The target is an SMI1/KNR4 family protein from Sporichthya.

Target sequence: MWTAWLRGLDSLPDAVSLAEPVDPDALGDAEVRLGLMLPEDLRSLLSETDGLGGAGRGEPVWPVERIAAENVLLRSEGSTPALPDGADDDLLFFGDAGKGQLFAYELDAGGEISDPDVFIWQPGLGEAVWIASDLQSLLDDWVRGELTT

Starting binder sequence: EEEEEERERERRREEIEEIEEIIPFLIRKIRRYLENGDKLNERSRRQLMRNMKLLIRLMERLEEEERQ

All structures and binding outcomes here are predictions drawn from computed models of the complex, not measurements.

## Candidate 1: positions 25, 50 and 51

The binder replacements Phe25→Tyr, Arg50→Lys and Asn51→Gln are strongly disfavored by the calculation relative to the parent sequence, the best design so far. In the parent, Phe25 of helix 1 lies against target Ile131, Leu147 and Thr149. On helix 2, Arg50 forms a salt bridge with target Glu106, and Asn51 hydrogen-bonds to the backbone of target Trp130. The candidate cannot be placed reliably, so no single cause emerges.

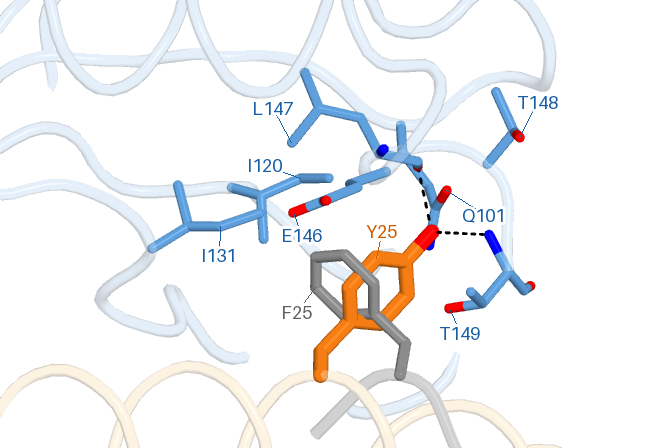
Phe25→Tyr near Ile131, Leu147 and Thr149, with the old side chain gray, the new one orange and target residues blue. Here and below, any dashes link polar atoms that lie close in one sampled model; only those that persist from model to model count as bonds in the text.

## Candidate 2: positions 18 and 28

Glu18→Ala with Arg28→Glu, both in helix 1, leaves the prediction essentially unchanged. Ala18 still touches target Gly124 and Leu125 but cannot hydrogen-bond to their backbone, and Glu28 gives up arginine's bond to the backbone of target Thr148. These bonds may be dispensable, or offset by new contacts from binder Leu54 and Leu58. The parent stays.

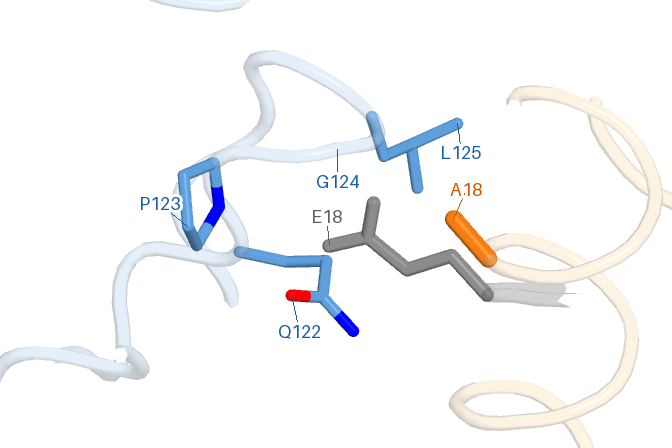
Glu18→Ala beside target Gly124 and Leu125.

## Candidate 3: positions 22 and 47

The calculation favors Ile22→Met with Gln47→Asn. Ile22 touches target Gln122, whereas the longer, flexible methionine also reaches Leu125 and Val129, plausibly burying more nonpolar surface. Asn47 loses contact with target Phe119 but keeps the hydrogen bond to Asp117 and the contact with Trp130. Their separate contributions are unknown, and both enter the parent sequence.

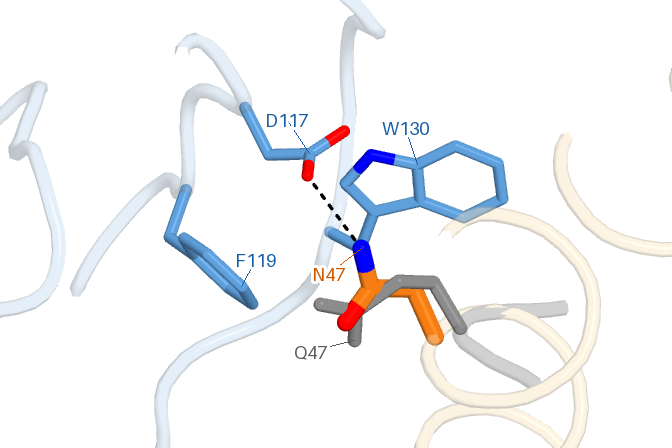
Gln47→Asn among target Asp117, Phe119 and Trp130.

## Candidate 4: positions 46 and 48

Arg46→Lys and Leu48→Ile, on helix 2, make little difference to the calculation. Lys46 loses arginine's salt bridge to target Asp115, while Ile48 meets target Trp130 more fully than leucine does. The effects may cancel, or both may be small. Neither is kept.

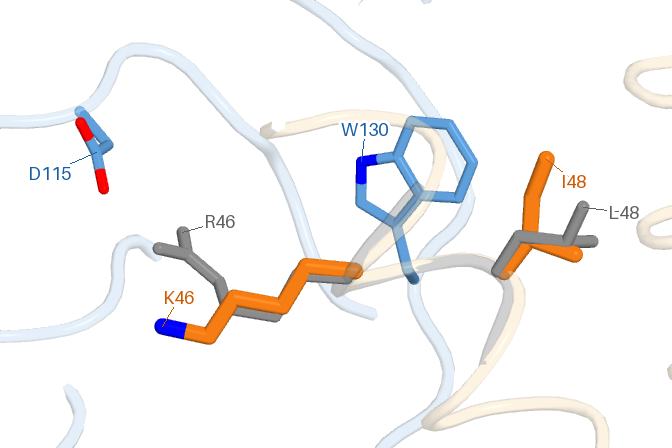
Leu48→Ile and Arg46→Lys with target Trp130 and Asp115.

## Candidate 5: positions 28 and 47

Arg28→Lys with Asn47→Val is heavily disfavored. No dependable complex is predicted. Since position 28 accepts glutamate in candidate 2, suspicion falls on valine, whose branched, nonpolar side chain cannot reproduce the hydrogen bond from Asn47 to target Asp117.

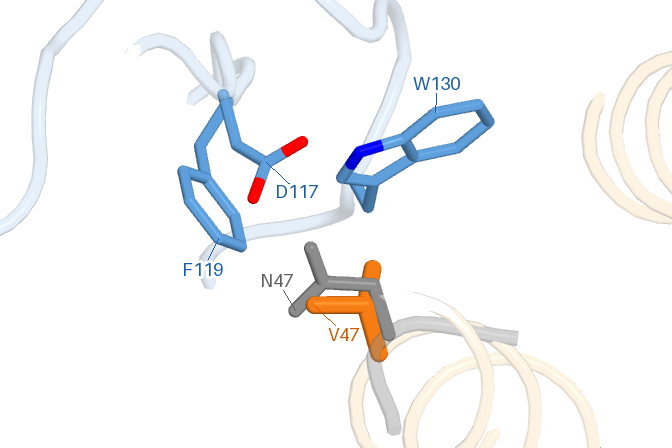
Asn47→Val near target Asp117, Phe119 and Trp130.

## Candidate 6: positions 43 and 47

The calculation strongly disfavors Arg43→Trp with Asn47→Phe. In the parent, Arg43 lies along the target's Asp115–Pro116–Asp117 loop and pairs with Asp117. Two bulky aromatics remove both this salt bridge and the Asn47 hydrogen bond, probably a poor exchange beside an acidic loop, although the candidate's placement is too uncertain to confirm it.

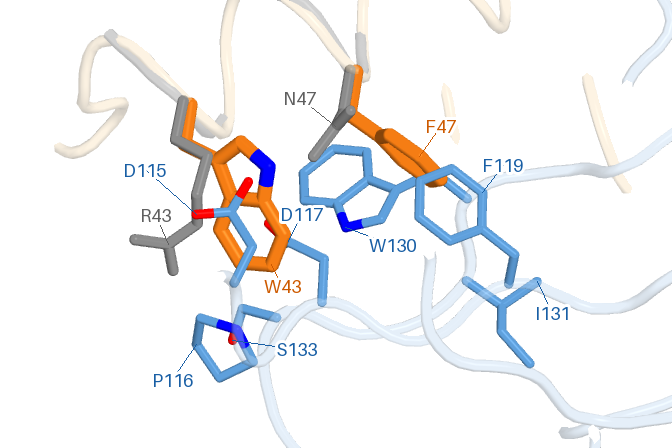
Arg43→Trp and Asn47→Phe overlaid on the parent's pose, near target Asp115, Asp117 and Trp130.

## Candidate 7: positions 28 and 67

Arg28→Ile with Arg67→Ala is neither favored nor disfavored. Isoleucine loses the hydrogen bond to the backbone of target Thr148, again suggesting that this bond matters little. Position 67, near the binder's C-terminus, has no lasting target contact in either form. The parent is retained.

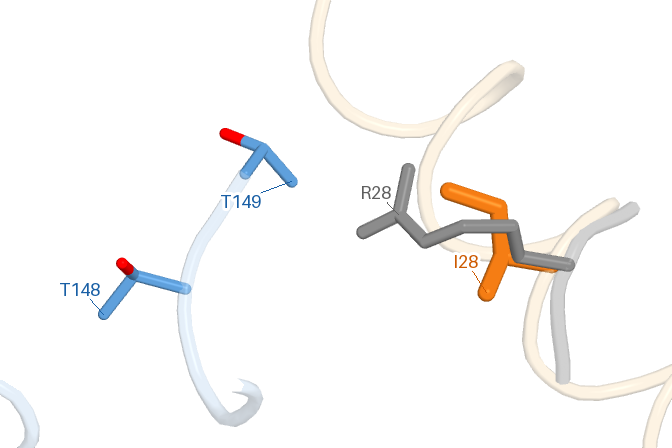
Arg28→Ile near target Thr148 and Thr149.

## Candidate 8: positions 32 and 47

Arg32→Lys together with Asn47→His is disfavored. Lys32 preserves the salt bridge to target Asp141, and His47 adds a hydrogen bond to target Asp115 and contact with Phe119. However, binder Leu26 loses contact with target Val129, and binder Asn51 no longer rests against Trp130. The larger ring may gain local contacts at the expense of fit elsewhere.

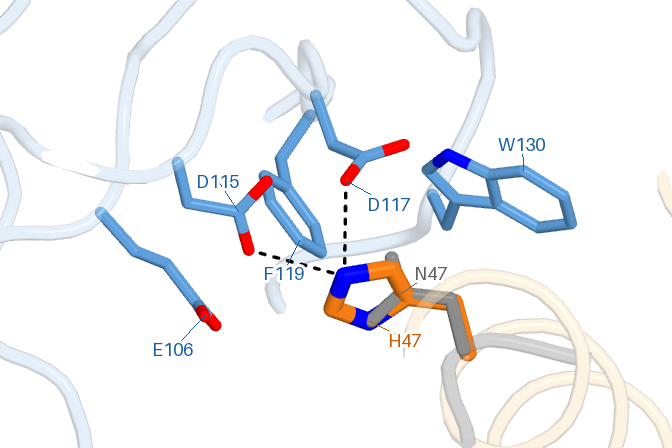
Asn47→His among target Asp115, Asp117, Phe119 and Trp130.

## Candidate 9: positions 19 and 47

With Ile19→Val and Asn47→Arg, the candidate is disfavored by a wide margin. Arg47 forms salt bridges with target Glu106, Asp115 and Asp117, yet binder Asn51 again loses its packing against target Trp130. The shorter Val19 only grazes target Leu125. Charge complementarity apparently cannot make up for poorer fit, though either replacement could be responsible.

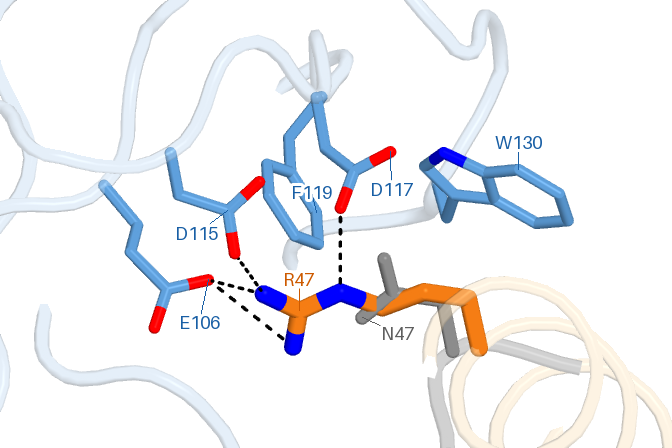
Asn47→Arg with target Glu106, Asp115 and Asp117.

## Candidate 10: positions 29 and 67

Lys29→Met with Arg67→Ala is favored, and both are carried forward. Met29, on helix 1, keeps lysine's contact with target Ile131 but gives up its salt bridge to Asp141. An uncharged chain may suit that nonpolar neighbor better, especially as binder Arg32 already pairs with Asp141. Ala67 makes no steady contact and also appears in the neutral candidate 7, so methionine is the likelier contributor.

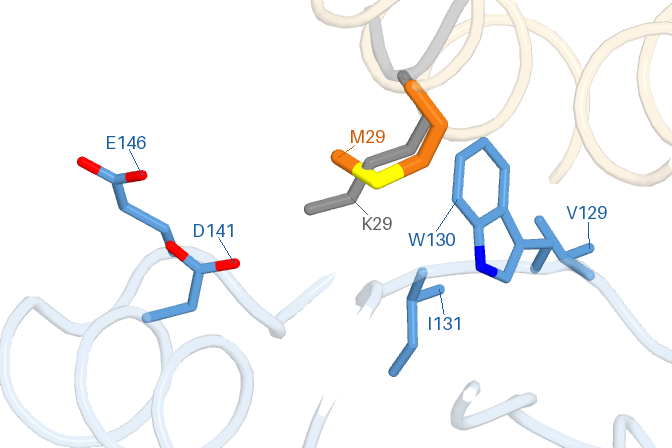
Lys29→Met near target Ile131 and Asp141.

## Candidate 11: positions 19, 25 and 65

The calculation favors Ile19→Leu, Phe25→Ile and Glu65→Ala, giving a new parent sequence. Leu19 maintains contact with target Leu125, and position 65 stays clear of the target. Phe25 lies against target Ile120, Val129, Ile131 and Thr149, whereas Ile25 only brushes Ile131 and Leu147.

Elsewhere, binder Glu18 gains contact with target Gln122, binder Leu54 meets target Val129, and binder Arg61 hydrogen-bonds to the backbone of target Leu125. Shedding the ring may let the helices settle differently, but no replacement is tested alone.

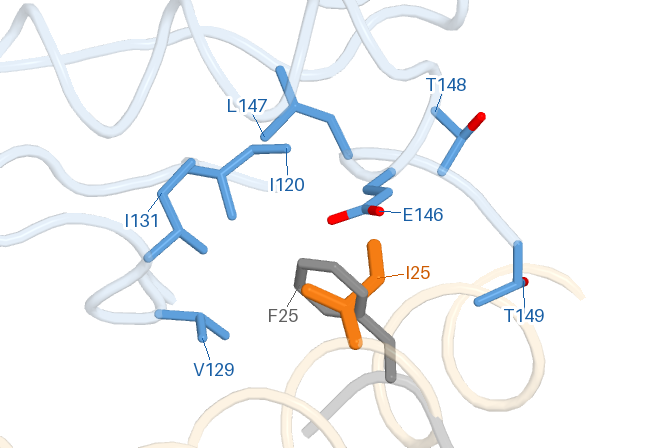
Phe25→Ile near target Ile120, Val129, Ile131 and Leu147.

## Candidate 12: positions 15, 29 and 54

Glu15→Ile, Met29→Tyr and Leu54→Glu are disfavored as a set. Position 15 remains only lightly in touch with target Leu125, and Tyr29 keeps contact with target Ile131 while adding a hydrogen bond to Asp141. Glu54 loses leucine's contact with target Val129 and puts a negative charge beside Glu127. That repulsion is the most plausible liability, despite new polar contacts elsewhere.

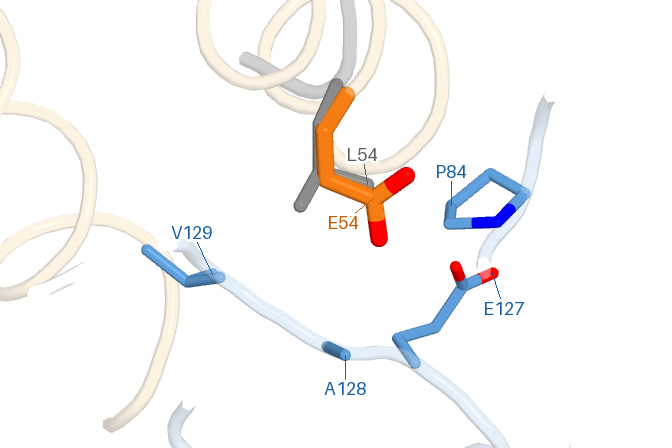
Leu54→Glu beside target Glu127 and Val129.

## Candidate 13: positions 3, 24 and 28

The prediction hardly moves with Glu3→Ser, Pro24→Gly and Arg28→Ile. Positions 3 and 24 of helix 1 have no persistent target contact before or after. Arg28, now bonded to the backbone of target Glu146, again appears expendable. The parent is unchanged.

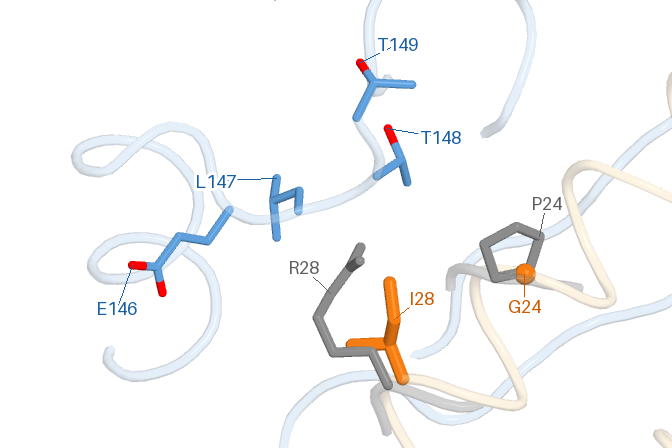
Arg28→Ile and Pro24→Gly near target residues Glu146 to Thr149.

## Candidate 14: positions 57 and 61

Arg57→Tyr with Arg61→Ala is strongly disfavored. Both arginines, one turn apart on helix 2, form salt bridges with target Glu127, and Arg61 also touches Leu125 and bonds to its backbone. Neither new residue holds a target contact, and binder Glu18 loses Leu125 too. The pair probably anchors this end of the interface.

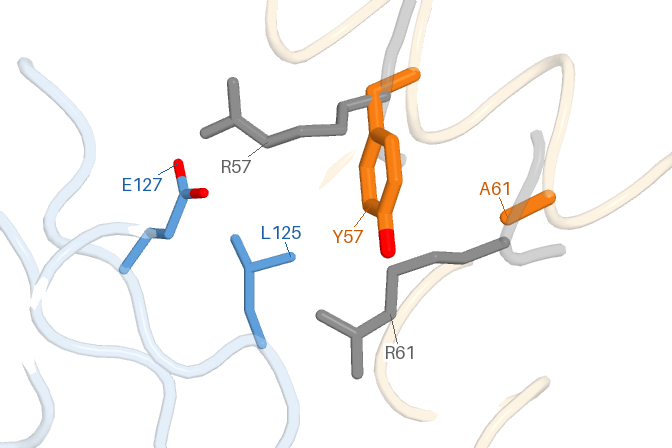
Arg61→Ala and Arg57→Tyr near target Leu125 and Glu127.

## Candidate 15: positions 47 and 61

The calculation weighs heavily against Asn47→Phe with Arg61→Tyr. Phe47 lies against target Asp117, Phe119 and Trp130 but offers no side-chain hydrogen bond. Tyr61 loses arginine's interactions with target Leu125 and Glu127, and binder Glu18 parts from target Gln122, Gly124 and Leu125. Aromatic surface seems a poor substitute for these polar contacts.

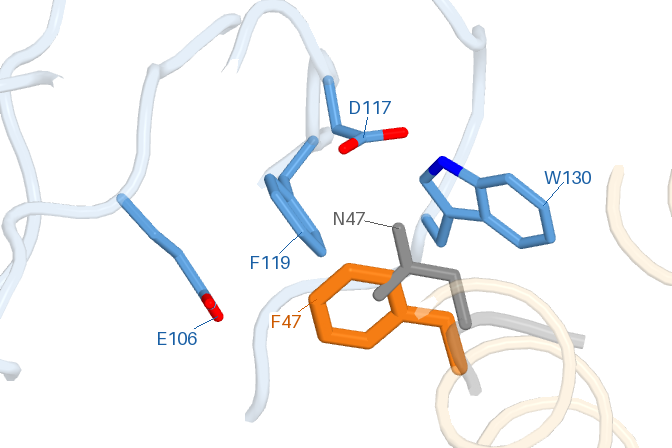
Asn47→Phe among target Asp117, Phe119 and Trp130.

## Candidate 16: positions 18 and 43

Glu18→Gln with Arg43→Tyr is disfavored. Gln18 retains glutamate's contacts with target Gln122, Gly124 and Leu125. Tyr43 still touches target Asp115 but loses Pro116 and the salt bridge to Asp117. Because position 18 also tolerates alanine in candidate 2, losing the arginine is the more likely cause.

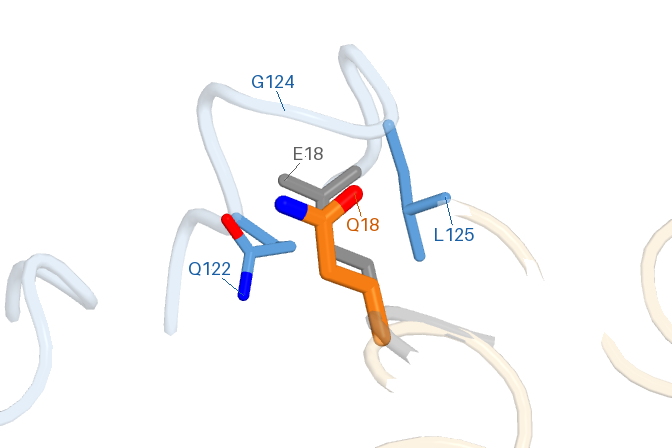
Glu18→Gln beside target Gln122, Gly124 and Leu125.

## Candidate 17: positions 2, 27 and 44

For Glu2→Leu, Ile27→Leu and Ser44→Asp, the calculation shows no clear preference. Positions 2 and 27 remain out of steady contact. Asp44 keeps serine's contact with target Trp130 but brings a like charge near Asp117, and the contacts do not explain why this costs so little. The parent stands.

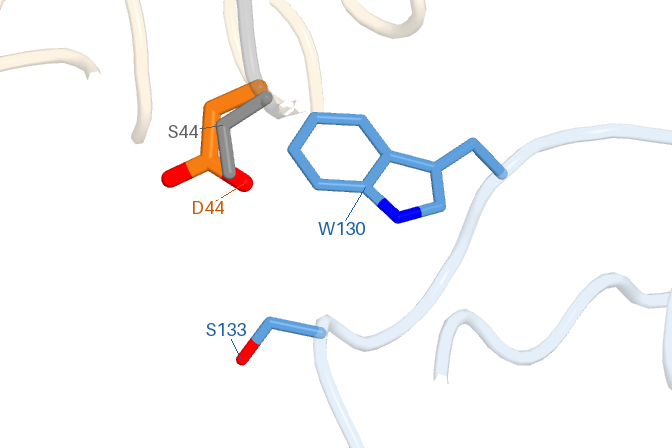
Ser44→Asp near target Trp130 and Ser133.

## The resulting design

Candidate 11 is the best overall, strongly favored over the starting binder and with a confidently modeled interface. It carries Ile19→Leu, Ile22→Met, Phe25→Ile, Lys29→Met, Gln47→Asn, Glu65→Ala and Arg67→Ala.

Final binder sequence: EEEEEERERERRREEIEELEEMIPILIRMIRRYLENGDKLNERSRRNLMRNMKLLIRLMERLEEAEAQ

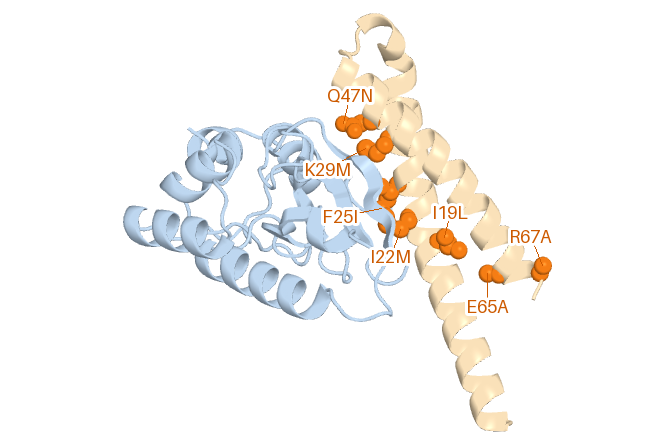
The final complex, with the target pale blue, the binder pale orange and side chains that differ from the start as orange spheres.

The predictions favor a binder that covers the target's Leu125, Val129 and Ile131 with aliphatic side chains: Leu19, Met22, Leu26, Met29 and Leu54. Position 25 needs no aromatic ring. Binder Tyr33, Ser44 and Asn51 surround target Trp130, while position 47 appears best served by a compact amide that hydrogen-bonds to target Asp117.

Around this core, positive charges meet the target's acids: Arg32 with Asp141, Arg43 with Asp117, Arg50 with Glu106, and Arg57 and Arg61 with Glu127. Positions 18 and 28 appear more permissive. Although the evidence comes from combined replacements, the calculation argues against removing the arginines at 43, 57 and 61, placing an acid at 54, or putting a bulky or nonpolar residue at 47, even one that makes more contacts.